# Antibody side chains against transcription elongation factor 1 homolog

A glutamine on a strand of the target, eukaryotic transcription elongation factor 1 homolog, meets all three heavy-chain binding loops of the starting antibody Fv. All structures and binding effects described here are computed predictions, and none is measured.

Target sequence: MGKRKSRAKPVKRMEQKVPTTFDCPFCNHEKAVDCKIDKDTSIGSIRCRVCNESYQMITNYLSEPIDVYSEWIDQCEAANQ

Starting design: VH: QVQLQESGPGLVKPSETLSLTCTVSGFSIIGYLWHWVRQAPGKGLEWLGVIHTSGSTLYNTPFTSRLTISVDTSKNQFSLKLSSVTAADTAVYYCARPEFFYFDHWGQGTLVTVSS VL: EIVLTQSPDFQSVTPKEKVTITCRASQSVRDKLHWYQQKPDQSPKLLIKHVSESVSGIPSRFSGSGSGTDFTLTINSLEAEDAATYYCQQFISNPPTFGQGTKLEIK

Predicted starting complex, target first:
Amino acid sequence: MGKRKSRAKPVKRMEQKVPTTFDCPFCNHEKAVDCKIDKDTSIGSIRCRVCNESYQMITNYLSEPIDVYSEWIDQCEAANQ
Amino acid sequence: QVQLQESGPGLVKPSETLSLTCTVSGFSIIGYLWHWVRQAPGKGLEWLGVIHTSGSTLYNTPFTSRLTISVDTSKNQFSLKLSSVTAADTAVYYCARPEFFYFDHWGQGTLVTVSS
Amino acid sequence: EIVLTQSPDFQSVTPKEKVTITCRASQSVRDKLHWYQQKPDQSPKLLIKHVSESVSGIPSRFSGSGSGTDFTLTINSLEAEDAATYYCQQFISNPPTFGQGTKLEIK
Repeated sequence: MGKRKSRAKPVKRMEQKVPTTFDCPFCNHEKAVDCKIDKDTSIGSIRCRVCNESYQMITNYLSEPIDVYSEWIDQCEAANQ
Repeated sequence: QVQLQESGPGLVKPSETLSLTCTVSGFSIIGYLWHWVRQAPGKGLEWLGVIHTSGSTLYNTPFTSRLTISVDTSKNQFSLKLSSVTAADTAVYYCARPEFFYFDHWGQGTLVTVSS
Repeated sequence: EIVLTQSPDFQSVTPKEKVTITCRASQSVRDKLHWYQQKPDQSPKLLIKHVSESVSGIPSRFSGSGSGTDFTLTINSLEAEDAATYYCQQFISNPPTFGQGTKLEIK
């Protein structure tokens, strides 16, 4: 129900803060899953704080937390085939 | 209880390809990172590379031209091939699973000797 | 590549004594430093993770300390079964690397 108060758009600012926390696909708890990308090791990791389910993958310099989460979701869906 | 077991020929001739398989039991390999580490006799530990079950790999720089790591999810296995071997590749080869950044599970190791 | 240098390379030790092994990194590894024990003809076994965190099934006589570039593994009241080679390992960046090892023998 919020109304727009005012906005200033910085010239050339193209990014917003990206989410690093997501809903768990196993236990369905909201914002229970934390994703971290370690650029120095090229490891993306994700773990649910509630059910302790986890996923790891190799990342590249373009990878973002949502990409790791999306791969995990795709793996969960593939396992249910 | 997670168990890793290396298997493959213990003797390989120079210039040929060393081939090993790690069989994982008690845990699915899907969605995790799987590593190879070796140890030359009387020497320290050397990391070779890692694979994700999607087929993505990272190799230690000295091995990028000779090393192939692969995965077979239907058998819950991953494998190592090291081409053009020399006596310097004689070592005990371990497969290992990290809890991300430290190796909490290791295979028992298998000695591969490179000799004429 | 981050080089880990352990000291000493070798030490002959007496049971029930306190033993200290050091690991020095060529650059800061912050808290990404871990310790392993390897007995002859066996695979490495994780002893301490993240500098000082305990590992299930490892005797409480093993402890770790340090930060940045200087780290220590301590064995309080050494047991005969602790005769082994000990390795530090870092994984703050690729590739993960190991120290050259410290061999302990029981007198």

That glutamine is Q56. Antibody residues are marked heavy or light, and unmarked residues belong to the target. Numbering is sequential along each chain. Each step makes one or two swaps in the parent, the best design so far.

## Step 1: heavy S56->N / light N94->L

Heavy S56 in CDR-H2 rests against I58, while light N94 in CDR-L3 hydrogen-bonds to the backbone of D40 and T41. The predicted interface is worse than that of the parent, which stays. The variant has no reliable pose, so contacts cannot show which swap is responsible.

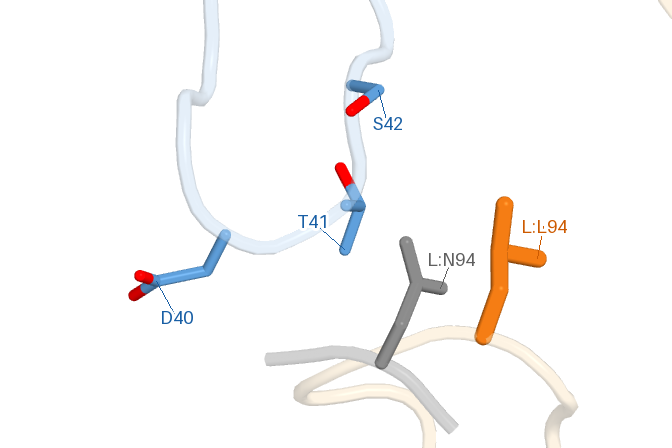
Light N94->L beside D40, T41 and S42, with the old side chain gray, the new one orange and the target blue. Here and below, any dashes link polar atoms that lie close in one sampled model; the discussion ignores those that don't recur across predictions.

## Step 2: light F91->S

The ring of light F91 in CDR-L3 lies against T41 and I43. With serine, predicted affinity decreases, and the parent is kept. The new contacts are uncertain, but a small polar side chain probably cannot cover this largely nonpolar patch.

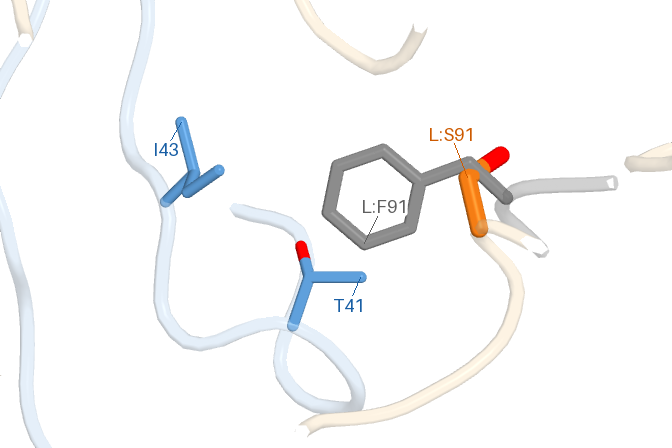
Light F91->S with target T41 and I43.

## Step 3: heavy T53->Q / light I92->K

Heavy T53 in CDR-H2 has no lasting contact, and light I92 in CDR-L3 only grazes D38, D40 and T41. The modelled interaction gains greatly in strength, and this variant becomes the parent.

Heavy Q53 hydrogen-bonds to Y55 and light K92 forms a salt bridge with D40, although heavy Y32 loses its hold on S54. Both longer side chains seem to reach polar partners that the old ones miss, and either could supply most of the gain.

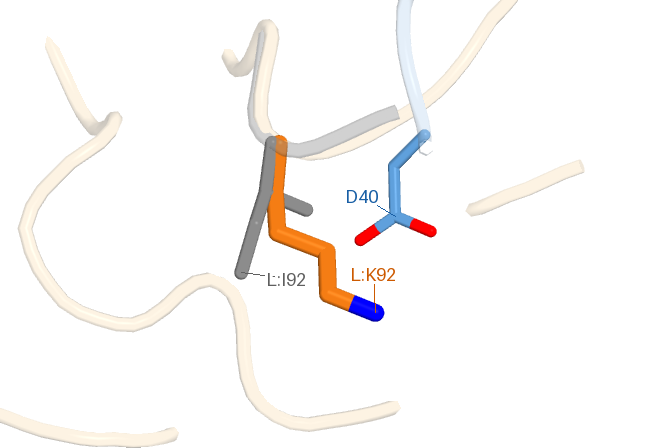
Light I92->K with target D40.

## Step 4: heavy P98->L / light R30->G

Heavy P98 in CDR-H3 brushes Q56, and light R30 in CDR-L1 is only just in contact with D38 and D40. The complex is predicted to bind more tightly, so both swaps carry forward.

The backbone of heavy L98 now hydrogen-bonds to Q56, heavy F100 stops packing against Q56, and light G30 makes no steady contact. Replacing proline frees a backbone amide and relaxes the loop, which may explain the gain, though neither swap is tested alone.

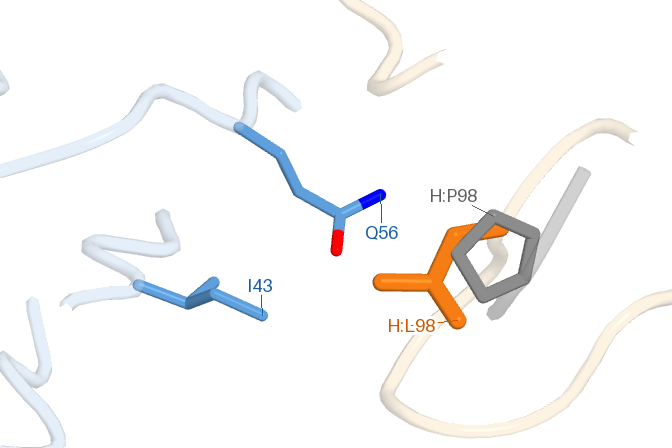
Heavy P98->L with target I43 and Q56.

## Step 5: heavy F100->S

Heavy F100 in CDR-H3 lies against S45, R47 and S54, and its backbone hydrogen-bonds to Q56. Computed affinity increases with serine, making this the new parent.

Heavy S100 does little more than skim Q56, so the contacts do not explain the gain. One possibility is that a bulky nonpolar ring suits this polar surface poorly.

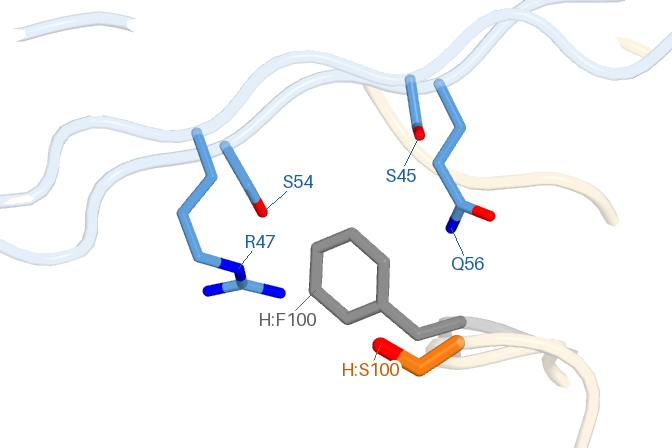
Heavy F100->S with target S45, R47, S54 and Q56.

## Step 6: heavy I30->L / heavy F101->Y

Heavy I30 in CDR-H1 touches Q75 on a helix, and heavy F101 in CDR-H3 covers D38, T41 and I43. The modelled interface is about as good as the parent's, and neither swap is adopted.

Both new residues keep that packing, and the tyrosine adds a hydrogen bond to D38. However, light K32 loses the salt bridge it makes with D38 in the parent, and heavy Q53 moves its hydrogen bond from Y55 to Q75. These exchanges may simply cancel.

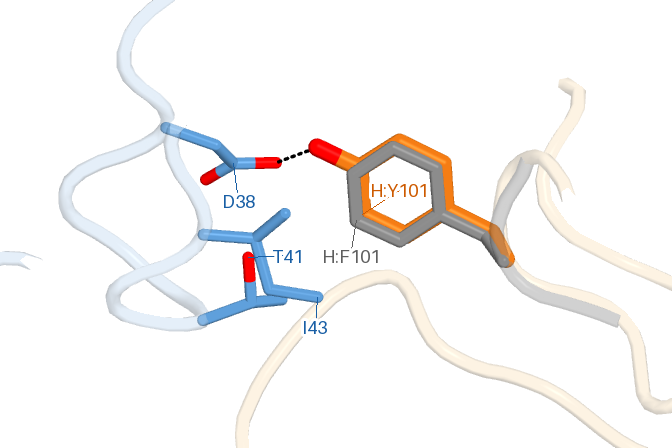
Heavy F101->Y with target D38, T41 and I43.

## Step 7: heavy G31->V / heavy F101->L

Heavy G31 in CDR-H1 pairs backbone to backbone with Q56, and heavy F101 spans D38, T41 and I43. The predicted interaction loses strength, so the parent stands.

Heavy V31 keeps the backbone bond, but heavy L101 reaches only T41. Heavy S56 leaves I58, while heavy Y32 gains contacts with R47, S54 and Q56. Since tyrosine appears tolerated at heavy 101, losing the ring is a plausible cost, although the valine may contribute.

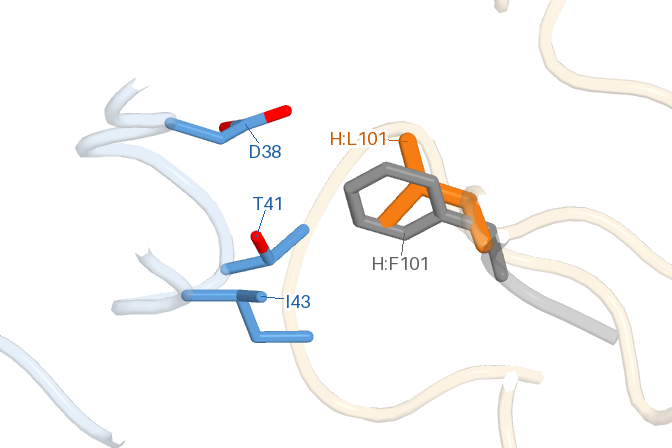
Heavy F101->L with target D38, T41 and I43.

## Step 8: heavy G31->S / light N94->Y

Heavy G31 and light N94 pair with the backbone of Q56 and D40, respectively, and the asparagine also holds T41. The variant is expected to bind less tightly than the parent and is set aside.

Heavy S31 retains its bond, and light Y94 holds T41 but releases D40. Heavy Y32 again gains contacts, while heavy Q53 loses its bond to Y55 and heavy S56 leaves I58. Tyrosine may be too large to preserve the loop pairing, but the two swaps cannot be separated.

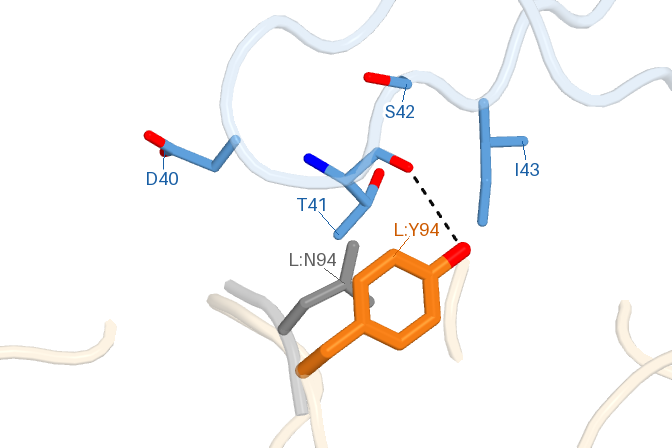
Light N94->Y with target D40, T41, S42 and I43.

## Step 9: heavy H52->K / heavy Q53->N

In CDR-H2, heavy H52 hydrogen-bonds to Y55 and the Q56 backbone and sits against M57 and I58. Heavy Q53 also bonds to Y55. The predicted interface is far worse, and the parent remains.

No dependable pose emerges. Lysine probably cannot reproduce histidine's compact combination of bonding and packing, and asparagine may be too short to reach Y55.

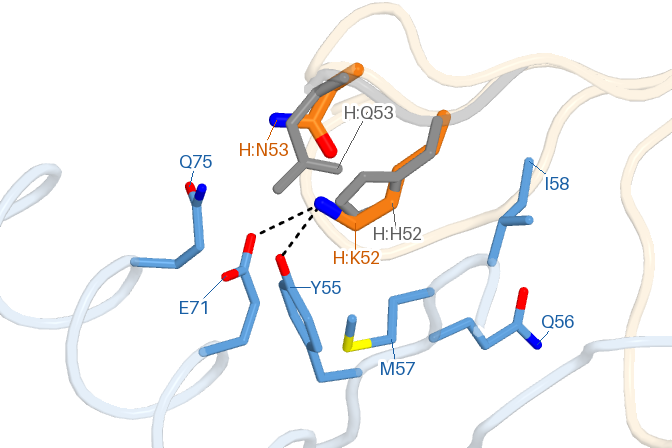
Heavy H52->K / heavy Q53->N with target Y55, Q56, M57, I58, E71 and Q75.

## Step 10: heavy G31->T / light K92->H

Heavy G31 bonds to the Q56 backbone, and light K92 pairs its charge with D40. Predicted affinity falls below the parent's, so both swaps are dropped.

Heavy T31 keeps its bond and touches Y55, and heavy Y32 and heavy L33 gain contacts as heavy S56 leaves I58. Light H92 hardly reaches the target. Histidine is shorter than lysine and mostly uncharged, so the lost salt bridge is a likely contributor.

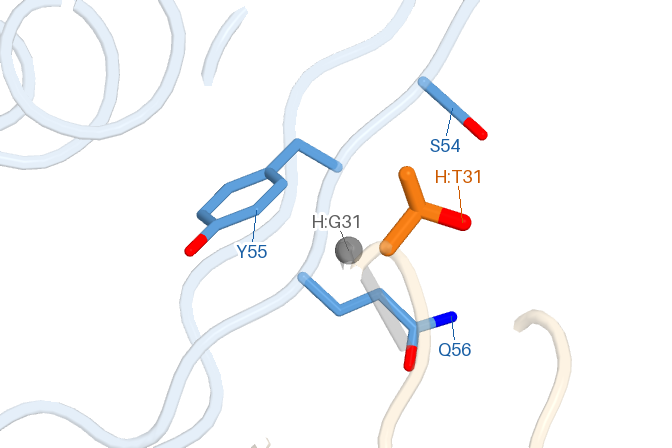
Heavy G31->T with target S54, Y55 and Q56.

## Step 11: heavy L58->P / light K32->R

Heavy L58 in CDR-H2 leans on I58, and light K32 in CDR-L1 forms a salt bridge with D38. The computed interaction weakens, leaving the parent in place.

Both contacts survive, and heavy L33 also reaches I58, but light N94 loses its backbone bond with D40. Either the rigid proline or the larger arginine might shift the fit enough to break it.

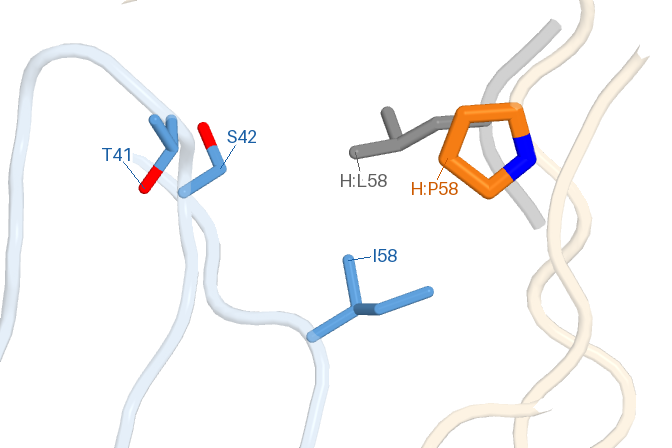
Heavy L58->P with target T41, S42 and I58.

## Step 12: heavy L33->W

Heavy L33 in CDR-H1 nestles among I43, Q56 and M57. With tryptophan, the complex is predicted to bind far less tightly, and the parent is retained. The variant cannot be placed with confidence, but the large indole probably overfills a space that fits leucine.

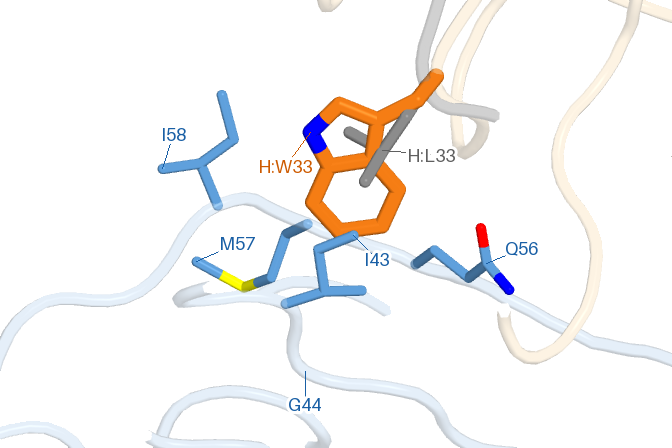
Heavy L33->W with target I43, G44, Q56, M57 and I58.

## Step 13: heavy L98->S / light N94->S

Heavy L98 bonds through its backbone to Q56, and light N94 bonds to D40 and T41 while resting against the latter. The modelled interface is much worse than the parent's, and neither swap is kept.

Heavy S98 loses the Q56 bond, suggesting that a free backbone amide is not enough and that leucine helps position the loop. Light S94 keeps its hydrogen bonds but loses the packing, and light K32 loses its salt bridge with D38. Any of these losses could matter.

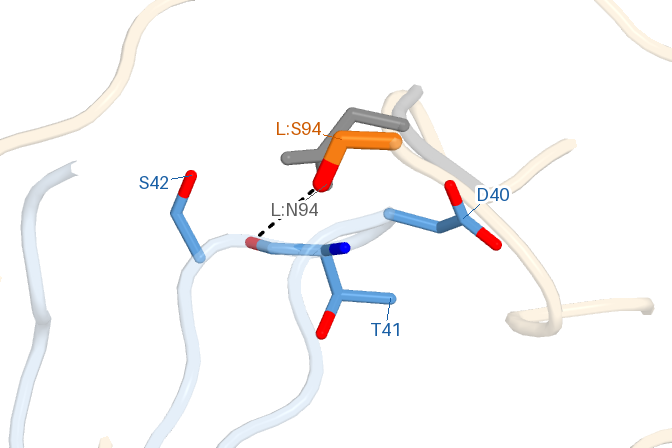
Light N94->S with target D40, T41 and S42.

## Step 14: heavy G31->R / heavy T57->S

Heavy G31 pairs with Q56, while heavy T57 in CDR-H2 only brushes I58. Expected affinity decreases, so the parent is unchanged.

Heavy R31 keeps the pairing and adds a salt bridge with E53 and a bond to the S54 backbone. Its neighbours gain contacts too, and heavy S57 stays marginal. Light N94, however, loses its backbone bond with D40, so gains at one edge may come at the expense of the other.

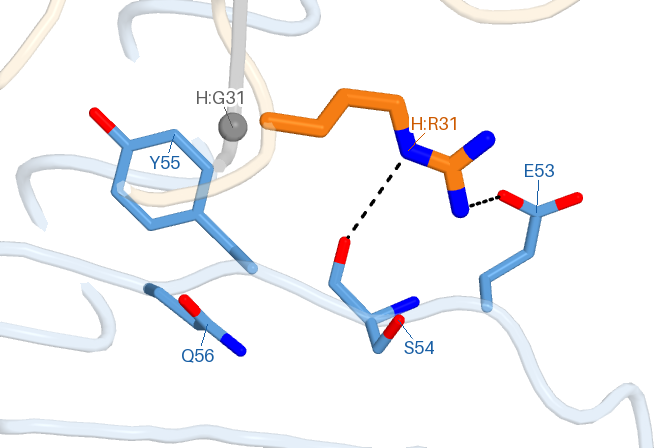
Heavy G31->R with target E53, S54, Y55 and Q56.

## Step 15: heavy S56->T

Heavy S56 sits against I58. With threonine, the predicted interaction keeps roughly the parent's strength, and the swap is not carried forward. Heavy T56 still touches I58, now joined by heavy L33. There seems to be room for an extra methyl group but little benefit from it.

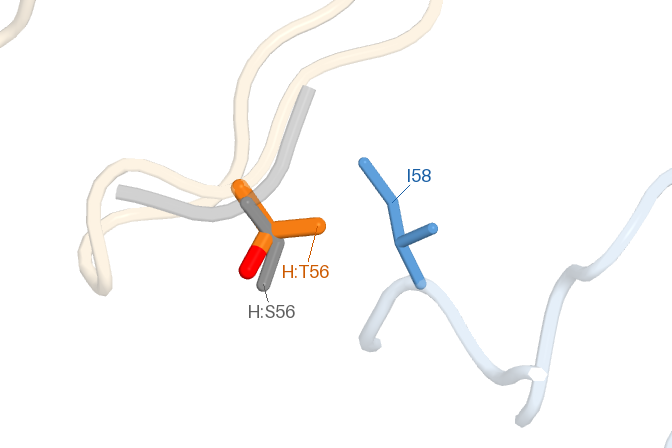
Heavy S56->T with target I58.

## Step 16: heavy E99->W / light F91->Y

Heavy E99 in CDR-H3 forms a salt bridge with R47, and light F91 covers T41 and I43. The modelled complex binds far less tightly, and the parent stays.

Light Y91 preserves the packing. Heavy W99 trades the salt bridge for contact with S54 and Q56, and heavy L98 loses its bond to Q56. This points toward the tryptophan, though a cost from the tyrosine cannot be excluded.

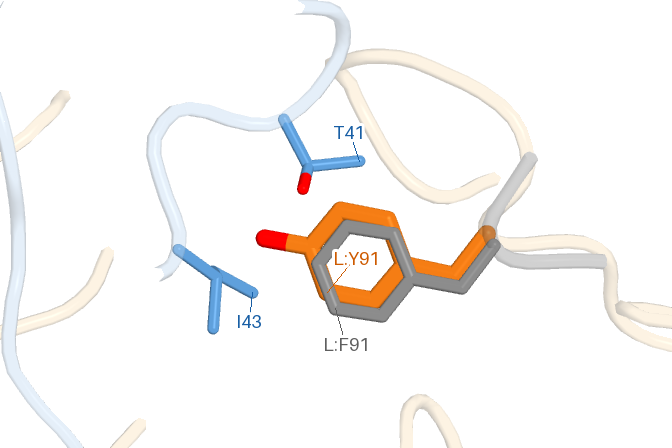
Light F91->Y with target T41 and I43.

## The best design and what the target favors

The step 5 variant is best overall and is predicted to bind far better than the start. It carries heavy T53->Q / heavy P98->L / heavy F100->S / light R30->G / light I92->K.

Final design: VH: QVQLQESGPGLVKPSETLSLTCTVSGFSIIGYLWHWVRQAPGKGLEWLGVIHQSGSTLYNTPFTSRLTISVDTSKNQFSLKLSSVTAADTAVYYCARLESFYFDHWGQGTLVTVSS VL: EIVLTQSPDFQSVTPKEKVTITCRASQSVGDKLHWYQQKPDQSPKLLIKHVSESVSGIPSRFSGSGSGTDFTLTINSLEAEDAATYYCQQFKSNPPTFGQGTKLEIK

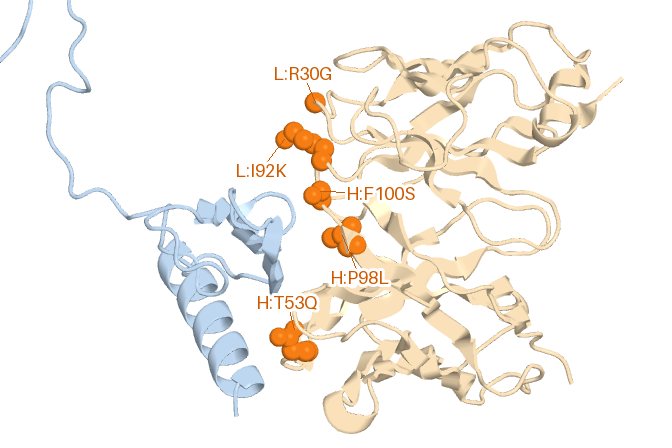
The whole final complex, with the target pale blue, the binder pale orange and side chains that differ from the start as orange spheres.

Along the strand from Y55 to I58, the predictions favor close hydrogen bonding. Heavy G31 and heavy L98 hold Q56 through their backbones, while heavy H52 and heavy Q53 supply polar side chains for Y55. Medium-sized nonpolar residues, heavy L33 and heavy L58, provide packing, and heavy 56 accepts serine or threonine.

Over T41 and I43, they favor aromatic rings at heavy 101 and light 91, with asparagine at light 94 pairing with the target loop. The surrounding charges are best met by opposite ones: light K32 for D38, light K92 for D40 and heavy E99 for R47.

Single swaps argue against tryptophan at heavy 33 and serine at light 91, and for serine over phenylalanine at heavy 100. Paired swaps argue, less directly, against replacing heavy G31, heavy H52 or light N94, or giving up the salt bridges to D40 and R47. Overall, the predictions favor preserving these backbone bonds and charge pairs over adding contacts that disturb them.